Scientist: The target is a polyprotein from Peronosporaceae, possibly just one domain of it.
Target sequence: MTPRLHEFKMDAGTAMAKHLNAFDELVVGIQKLGEPVDEARQLVVLLNSLPAEYELISSIIENAKDITLTEVKEKLLKECERL
Starting antibody Fv, VH and VL each numbered straight along the chain: VH: QVQLVESGPGRVKPSQTLSLTCTVSGDSISNYLSTWNWIRQPAGKELEWIGRIYPGGRTRYNPSLKSRVTISVDRSKNEFSLTLNSVTAADTAVYFCGRSYRSNYFDYWGQGTLVTVSS VL: AIQMTQSPSTLSASVGDRVTITCRASQDIKKYLAWYQQKPGKAPKLLIYDASNLESGVPTRFSGSGSGTEFTLTISSLQPDDFASYYCQQYLLHSTFGRGTKVEIK

Computed backbone of the complex, before any changes:
Amino acid sequence: MTPRLHEFKMDAGTAMAKHLNAFDELVVGIQKLGEPVDEARQLVVLLNSLPAEYELISSIIENAKDITLTEVKEKLLKECERL
Amino acid sequence: QVQLVESGPGRVKPSQTLSLTCTVSGDSISNYLSTWNWIRQPAGKELEWIGRIYPGGRTRYNPSLKSRVTISVDRSKNEFSLTLNSVTAADTAVYFCGRSYRSNYFDYWGQGTLVTVSS
Amino acid sequence: AIQMTQSPSTLSASVGDRVTITCRASQDIKKYLAWYQQKPGKAPKLLIYDASNLESGVPTRFSGSGSGTEFTLTISSLQPDDFASYYCQQYLLHSTFGRGTKVEIK
């Protein structure tokens, strides 16, 4: 696994849409090197990248056993608007 | 089958640092679906979650303890550890390690180890 | 912090009794509540997760119900093995536990 996935963090003041685009670009780049990144791994990396104000929504997501990555991104975009 | 075993000193002097290790078998400390937790129980008192470490090394701590707590992993030994600084008698408790799998409740617990803080 | 108020503190019962234990959360915790059994000198054992889901290997006489702020654990017909302490845990945010209910032989 590429260490850059676990080092990926949301920059202070960044809009969630921009952060999600950067995440997608990182995953695409790793997959172009021949390493598939499954949905469970992507979810772990994405949640680990978030700053403290997303702690509640992250906890809800962690407890939702059947949530898809698409649904997670939608929830994070909505949470950013609420914050 | 998953097993967790706590180890460390049974007595720590006030103002010193409490350090415990949890050895994990039957699961990998690096499993994407698992998180690794510390929980304590003072005699005759309620259970208290101390914190957890996620795959990739991110930590979350109980706000009441956050300034004194560090949780870390040793992937080569399949272990995770607790460090609690500046202990007082109030930190006397049985300390448990626990696994959460795809959620934040604890499906496996260690047997617990008593740590007494005394002079 | 989310406070969990568990009642009763102690409950005296006989084998065969229906036992009900309650937990109340200080705020809406949705379904994110677990129940544990703990015997003296032992670690807690998971019984129920997500308020009402029975953990594998746990006898069907145990059941959980509730959502939001009010939750119950029910033992439909108490067995000798069920004399123990019981704890609820919320895991919506920063996990907190109830103070426990000791179920004793009458």
């Amino acid at each position: 696994m590429t260490p850059r996935l676990h080092e990926f963090k949301m920059d202070a003041g960044t809009a969630m849409a921009k952060h999600l685009n950067a995440f997608d670009e990182l995953v695409v780049g790793i997959q172009k090197l021949g390493e598939p990144v499954d949905e469970a791994r992507q979810l772990v990396v994405l949640l680990n990248s978030l700053p403290a104000e997303y702690e509640l929504i992250s906890s809800i997501i962690e407890n939702a056993k059947d949530i898809t990555l698409t649904e997670v991104k939608e929830k994070l975009l909505k949470e950013c608007e609420r914050l | 089958q998953v097993q967790l075993v706590e180890s460390g000193p049974g007595r720590v002097k006030p103002s010193q640092t409490l350090s415990l290790t949890c050895t994990v078998s039957g699961d990998s400390i690096s499993n994407y679906l698992s998180t690794w937790n510390w929980i304590r129980q003072p005699a005759g008192k309620e259970l208290e979650w101390i914190g957890r470490i996620y795959p990739g090394g991110r930590t979350r701590y109980n706000p009441s303890l956050k300034s004194r707590v560090t949780i870390s992993v040793d992937r080569s030994k399949n272990e995770f550890s607790l460090t609690l600084n500046s202990v007082t008698a109030a930190d006397t408790a049985v300390y448990f390690c626990g696994r959460s799998y795809r959620s934040n409740y604890f499906d496996y617990w260690g047997q617990g180890t008593l740590v007494t803080v005394s002079s | 912090a989310i406070q969990m108020t568990q009642s009763p503190s102690t409950l005296s019962a006989s084998v065969g009794d229906r036992v009900t234990i309650t937990c109340r959360a200080s705020q809406d915790i949705k379904k994110y509540l677990a129940w544990y059994q703990q015997k003296p000198g032992k670690a807690p054992k998971l019984l129920i997760y997500d308020a009402s889901n029975l953990e594998s290997g746990v006898p069907t006489r145990f059941s959980g119900s509730g959502s939001g702020t009010e939750f119950t654990l029910t033992i439909s017909s108490l067995q000798p093995d069920d004399f123990a302490s019981y704890y609820c845990q919320q895991y919506l945010l920063h996990s907190t536990f109830g103070r426990g209910t000791k179920v004793e032989i009458k």
All structures and outcomes here are computed, not measured: each effect is read by comparing how a structure prediction model scores the interfaces. In the first round the start is the incumbent, the best design so far. Which direction does the predicted affinity move with VH I29->V + R60->K + S103->T?

Colleague: Downward, by a plain predicted margin, so the start remains the incumbent. R60, in CDR-H2, packs on the target's E55 and forms a salt bridge with it; K60 only grazes E55, S59 and E62. In CDR-H3, T103 keeps S103's H-bond to N63 and adds packing on K65. Position 29, in CDR-H1, has no steady contact either way. The lost charge pairing may be the cost, but three substitutions came together.

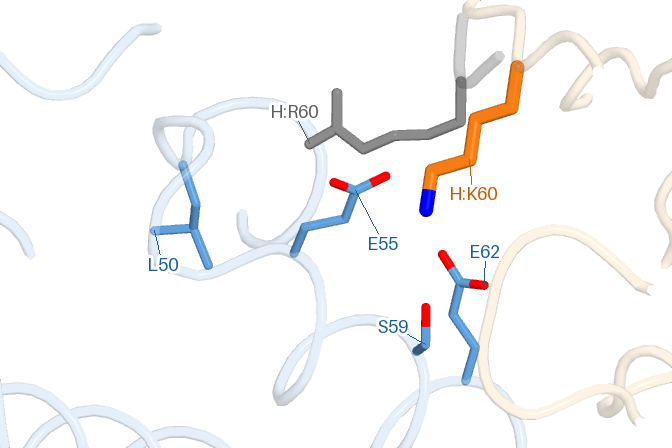
Close-up of VH R60->K, old side chain gray and new one orange, with target residues L50, E55, S59 and E62 in blue. The close-ups each come from a single predicted structure, whose polar contacts are dashed; the description keeps to bonds found in a majority of the models.

Scientist: Would the VH Y32->L variant bind more weakly than the incumbent, or more strongly?

Colleague: More strongly, the model predicts, by a plain margin, and it becomes the incumbent. Y32, in CDR-H1, H-bonds to the target's R41 and packs on R41 and V44. L32 gives up the H-bond but packs on A40, R41 and V44. An aliphatic side chain probably suits A40 and V44 better than a tyrosine with a polar hydroxyl.

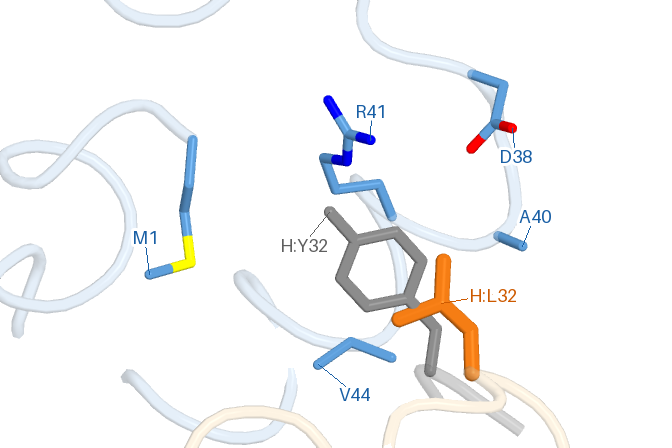
Close-up of VH Y32->L with target residues M1, D38, A40, R41 and V44.

Scientist: How would you describe the impact of VH L32->I + R60->N on binding?

Colleague: Strongly negative, by prediction; the incumbent keeps L32 and R60. I32 packs on the same A40, R41 and V44 as L32 did. N60 replaces R60's salt bridge and packing with an H-bond to the target's E55. Asparagine has no charge to pair with E55, which may explain much of the loss, though the pair can't be separated.

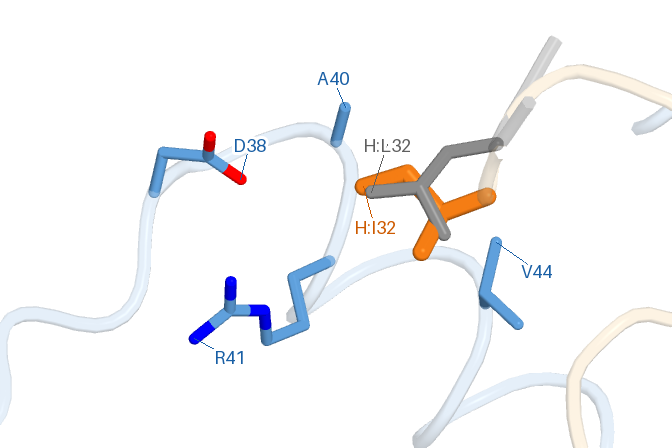
Close-up of VH L32->I with target residues D38, A40, R41 and V44.

Scientist: Is VH N104->L + VL D50->Y harmful or helpful?

Colleague: Harmful, and severely so in the prediction; the incumbent stands. N104, in CDR-H3, H-bonds to the target's E62, packs on N63 and H-bonds to N63 through its own backbone. L104 keeps that backbone bond and packs on S59, E62 and N63, but loses the H-bond to E62. In CDR-L2, D50's salt bridge with K65 disappears, and Y50 finds no steady contact. Both new side chains lack the old polar partnership, a plausible cause, but their shares are unknown.

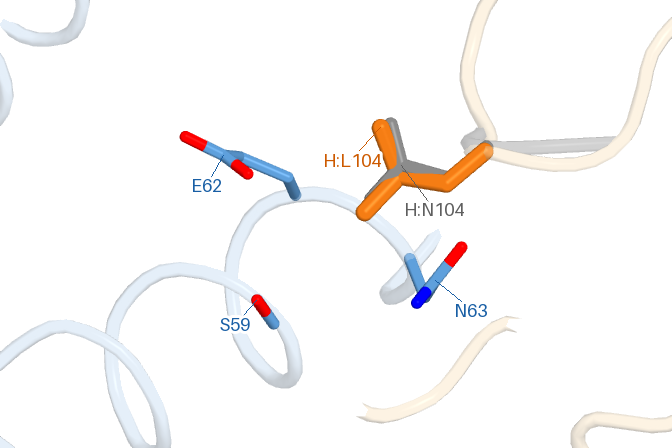
Close-up of VH N104->L with target residues S59, E62 and N63.

Scientist: Next, VH N31->D. Which way does the predicted affinity go?

Colleague: Downward, by a plain predicted margin, and N31 stays in the incumbent. N31, in CDR-H1, has no steady contact, whereas D31 forms a salt bridge with the target's R41. Yet VH L32 lets go of A40, VH R102 loses its salt bridge with D66, and VL L92 no longer packs on L56. The new charge pair seems not to repay those losses.

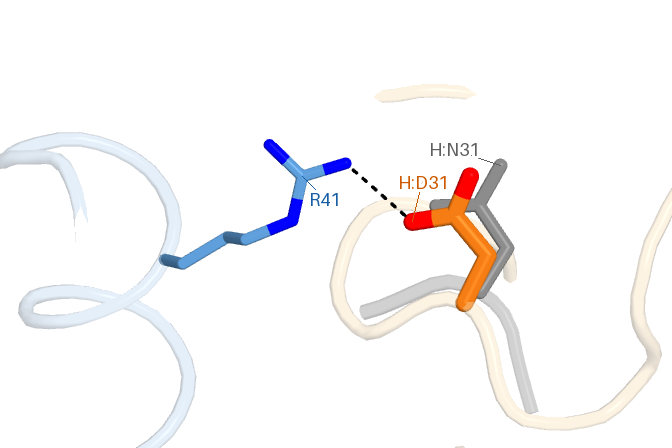
Close-up of VH N31->D, the old binder laid onto the new pose, with target residue R41.

Scientist: Would VL L92->N bind more weakly than the incumbent, or more strongly?

Colleague: Much more weakly, the model predicts, so the incumbent holds. L92, in CDR-L3, packs on the target's L56 and I60, and its backbone H-bonds to S59. N92 keeps only the backbone bond. With a single substitution the reading is simpler: a polar asparagine is probably a poor match for two greasy neighbors.

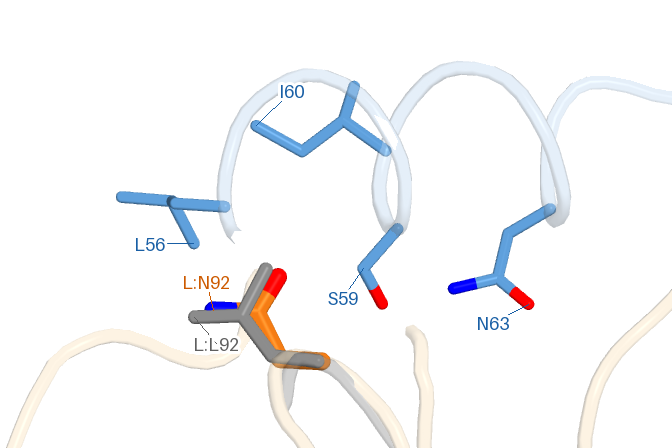
Close-up of VL L92->N with target residues L56, S59, I60 and N63.

Scientist: What impact on binding would you expect from VH P55->A?

Colleague: Negative, by a plain predicted margin; P55 stays. P55, in CDR-H2, packs on the target's V44, while A55 merely brushes H6. Elsewhere, VH L32 loses A40 and VH R102 loses its salt bridge with D66. The smaller alanine probably covers V44 less well.

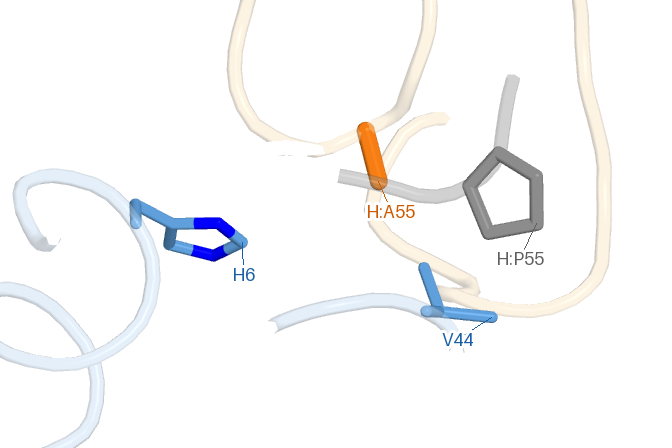
Close-up of VH P55->A with target residues H6 and V44.

Scientist: Is VH N104->T + VL Y32->N + VL Y49->W harmful or helpful?

Colleague: Harmful, by a large predicted margin; nothing is carried forward. Before, VH N104 H-bonds to the target's E62 and engages N63, VL Y32 in CDR-L1 packs on N63, and VL Y49 in the framework only grazes K65. The model can't place the three new side chains reliably, so there are no trustworthy new contacts to explain the drop or divide it up.

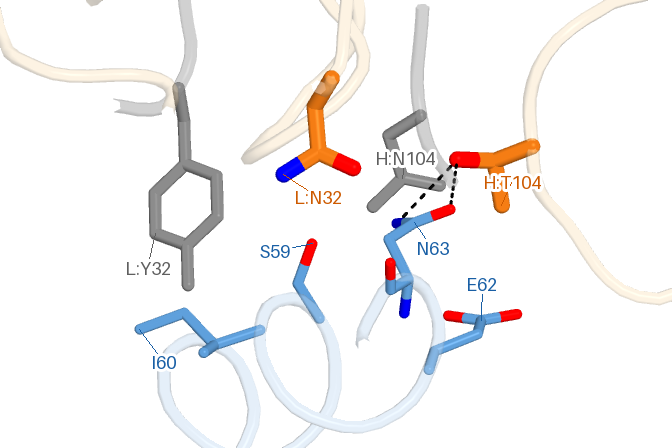
Close-up of VH N104->T and VL Y32->N with target residues S59, I60, E62 and N63.

Scientist: In which direction does VH Y105->W + VL Y91->H + VL L93->K move the predicted affinity?

Colleague: Downward, and far, according to the model; the incumbent is unchanged. In CDR-H3, Y105's H-bond to the target's K65 gives way to loose touches from W105. In CDR-L3, H91 keeps the backbone H-bond to N63 and adds a side-chain one, but K93 only skims E55 where L93 packed on E55 and L56. Putting a charged lysine where leucine met L56 is a likely cost, though not an isolated one.

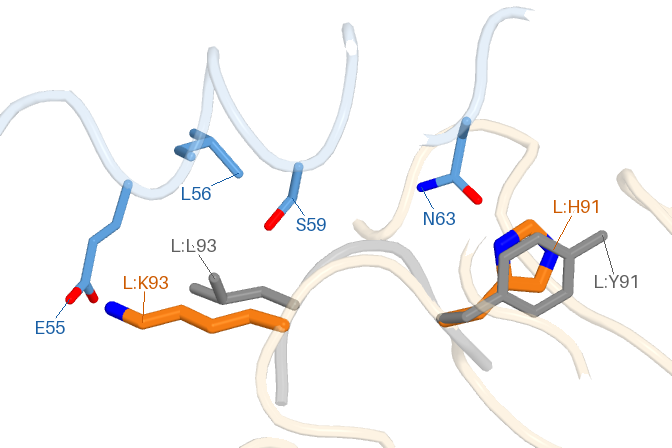
Close-up of VL L93->K and VL Y91->H with target residues E55, L56, S59 and N63.

Scientist: Would VH Y54->V + R58->L bind more weakly than the incumbent, or more strongly?

Colleague: More weakly, by a plain predicted margin; both CDR-H2 residues stay as they were. Y54 H-bonds to and packs on the target's E62; V54 packs on N48 instead. R58 has a salt bridge with E62 and packs on L47 and N48; L58 keeps only N48. Neither aliphatic side chain can replace the polar contacts with E62, a likely reason, even though VH R52 picks up a salt bridge there.

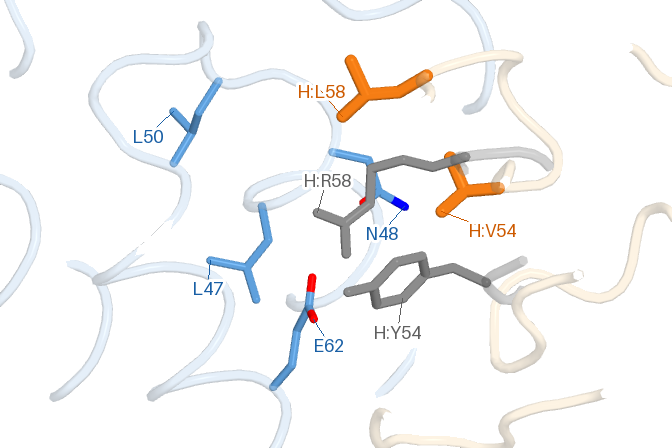
Close-up of VH R58->L and VH Y54->V with target residues L47, N48, L50 and E62.

Scientist: How does VH G56->L + VL K30->L affect binding?

Colleague: Positively, by a plain predicted margin, and the pair enters the incumbent. G56, in CDR-H2, has no steady contact; L56 packs on the target's H6, V44, V45 and N48. In CDR-L1, K30 scarcely meets I60, while L30 packs on it. VH R58 trades its salt bridge with E62 for H-bonds to the backbones of L47 and N48, near the like-charged K9. The added hydrophobic contact probably helps, but the two leucines aren't separated.

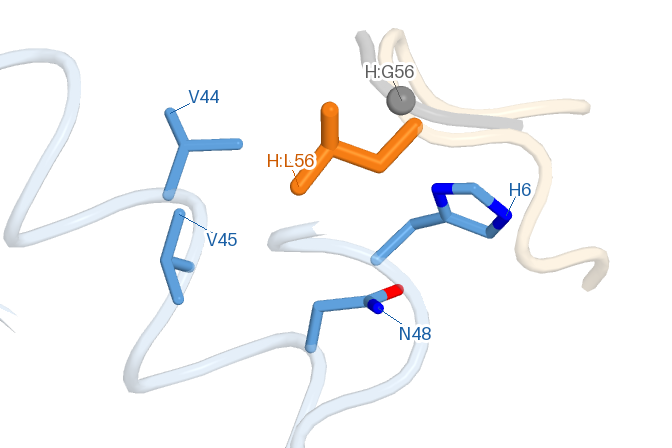
Close-up of VH G56->L with target residues H6, V44, V45 and N48.

Scientist: Is VH R58->L + N104->L harmful or helpful?

Colleague: Harmful, by a plain margin in the prediction; R58 and N104 remain. R58 H-bonds to the backbones of the target's L47, N48 and L50 and packs on N48, despite nearby K9. L58 packs on N48 and H-bonds to it through its own backbone. L104 again keeps the backbone bond to N63 but drops the H-bond to E62. That missing bond may matter, though this round can't apportion the loss.

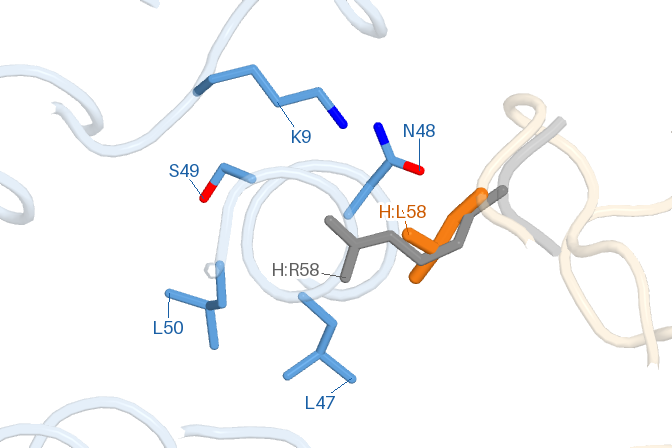
Close-up of VH R58->L with target residues K9, L47, N48, S49 and L50.

Scientist: Which direction does the predicted affinity move with VL N53->T?

Colleague: Nowhere much; the prediction is about level, and the incumbent keeps N53. This CDR-L2 position has no steady target contact with either residue, which fits the flat result. VH N104 does gain an H-bond to the target's N63, with no clear benefit.

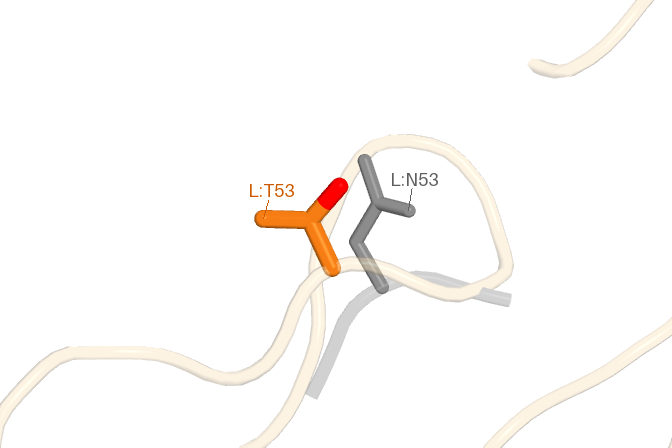
Close-up of VL N53->T, with no target residue close enough to be drawn.

Scientist: Would VH P55->A + R58->L + VL N53->T bind more weakly than the incumbent, or more strongly?

Colleague: More strongly, by a plain predicted margin, and all three are carried forward. In this incumbent, P55 has no steady contact to lose, and A55 makes none. L58 gives up R58's backbone H-bonds but still packs on the target's N48, and it removes a positive charge from beside K9, which may be the benefit. VH Y54 also gains packing on N48. N53->T alone was about level, so the gain probably lies with the other two, unseparated.

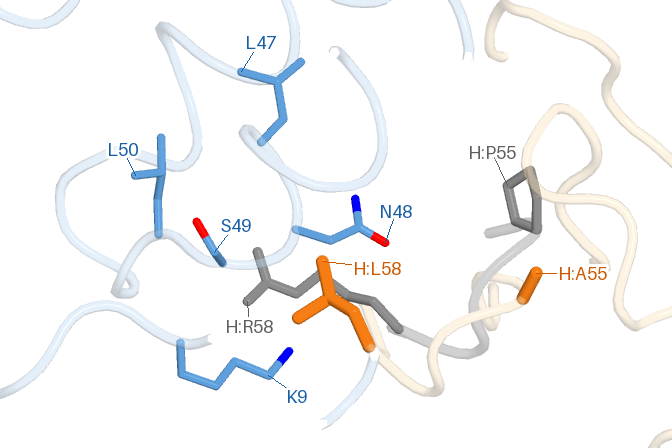
Close-up of VH R58->L and VH P55->A with target residues K9, L47, N48, S49 and L50.

Scientist: What is the likely impact of VH Y54->K on binding?

Colleague: Negative, by a plain predicted margin; Y54 stays. Y54 packs on the target's N48 and E62 and H-bonds to E62. K54 forms a salt bridge with E62 but loses the packing. VH N104 also stops packing on N63, and VL Y32 loses its H-bond to the backbone of I60. The aromatic ring's broad contact is probably worth more here than the lysine's charge.

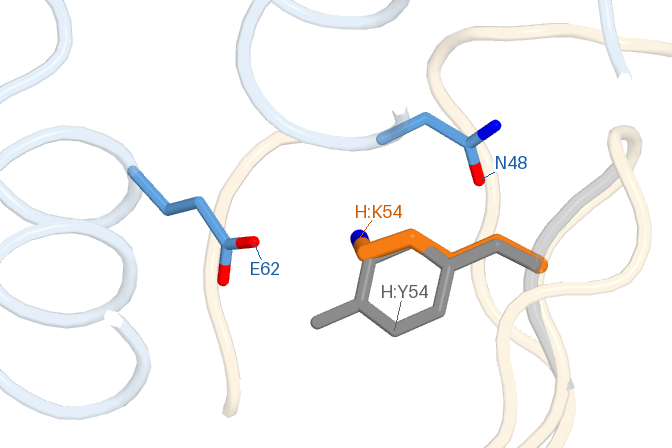
Close-up of VH Y54->K with target residues N48 and E62.

Scientist: Is VH R102->G harmful or helpful?

Colleague: Harmful, by a large predicted margin, so the incumbent is kept. R102, in CDR-H3, only skims the target's A40, E62 and K65, and G102 only skims E62 and N63, so direct contacts don't explain the size of the drop. VH L33 does lose A40 and R41, and Y54 loses N48. Flexible glycine may unsettle the loop, but that is a guess.

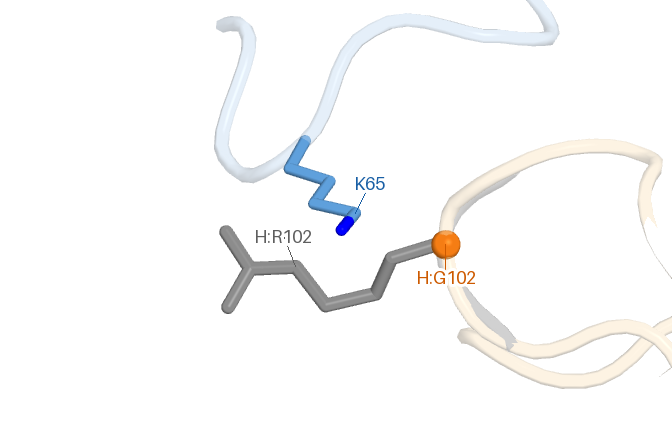
Close-up of VH R102->G, the old binder laid onto the new pose, with target residue K65.

Scientist: Which design finishes as the best, and how far is it from the start?

Colleague: The one with VH Y32->L, P55->A, G56->L and R58->L plus VL K30->L and N53->T. It is predicted to bind far more strongly than the start.
Final design, VH and VL: VH: QVQLVESGPGRVKPSQTLSLTCTVSGDSISNLLSTWNWIRQPAGKELEWIGRIYALGLTRYNPSLKSRVTISVDRSKNEFSLTLNSVTAADTAVYFCGRSYRSNYFDYWGQGTLVTVSS VL: AIQMTQSPSTLSASVGDRVTITCRASQDILKYLAWYQQKPGKAPKLLIYDASTLESGVPTRFSGSGSGTEFTLTISSLQPDDFASYYCQQYLLHSTFGRGTKVEIK

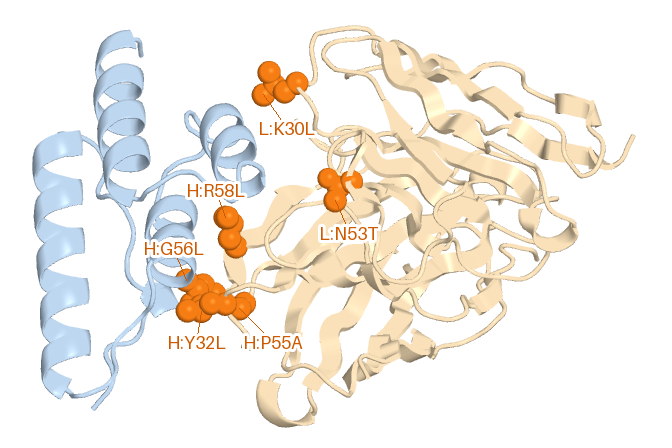
The whole final complex, target pale blue and binder pale orange, with the side chains that differ from the start as orange spheres.

Scientist: So what does this target want from a binder?

Colleague: The predictions favor greasy side chains against its hydrophobic patches, framed by a few well-matched polar contacts. Leucine at VH 32 meets R41, and leucine at VH 56 covers L5, H6 and V45. VL L92 and L93 serve I60 and L56; asparagine at 92 was costly by itself, while lysine at 93 was tested only in company.

Around that, keep VH Y54 for N48 and E62, VH N104 for E62 and N63, VH R60 for E55, and VL D50 for K65. Only Y54 has a single-substitution test behind it; the other three lost in combinations. Keep VH R102 too, though its contacts don't show why.

Avoid trading packing for a new salt bridge: D31 and K54 in VH each gained one and still fell in the predictions. Context matters as well. VH P55->A lost alone, then was part of a gain once P55 had no steady contact, and VH R58->L lost in two combinations before joining that same gain. VL 53 looks free to vary, at least between asparagine and threonine.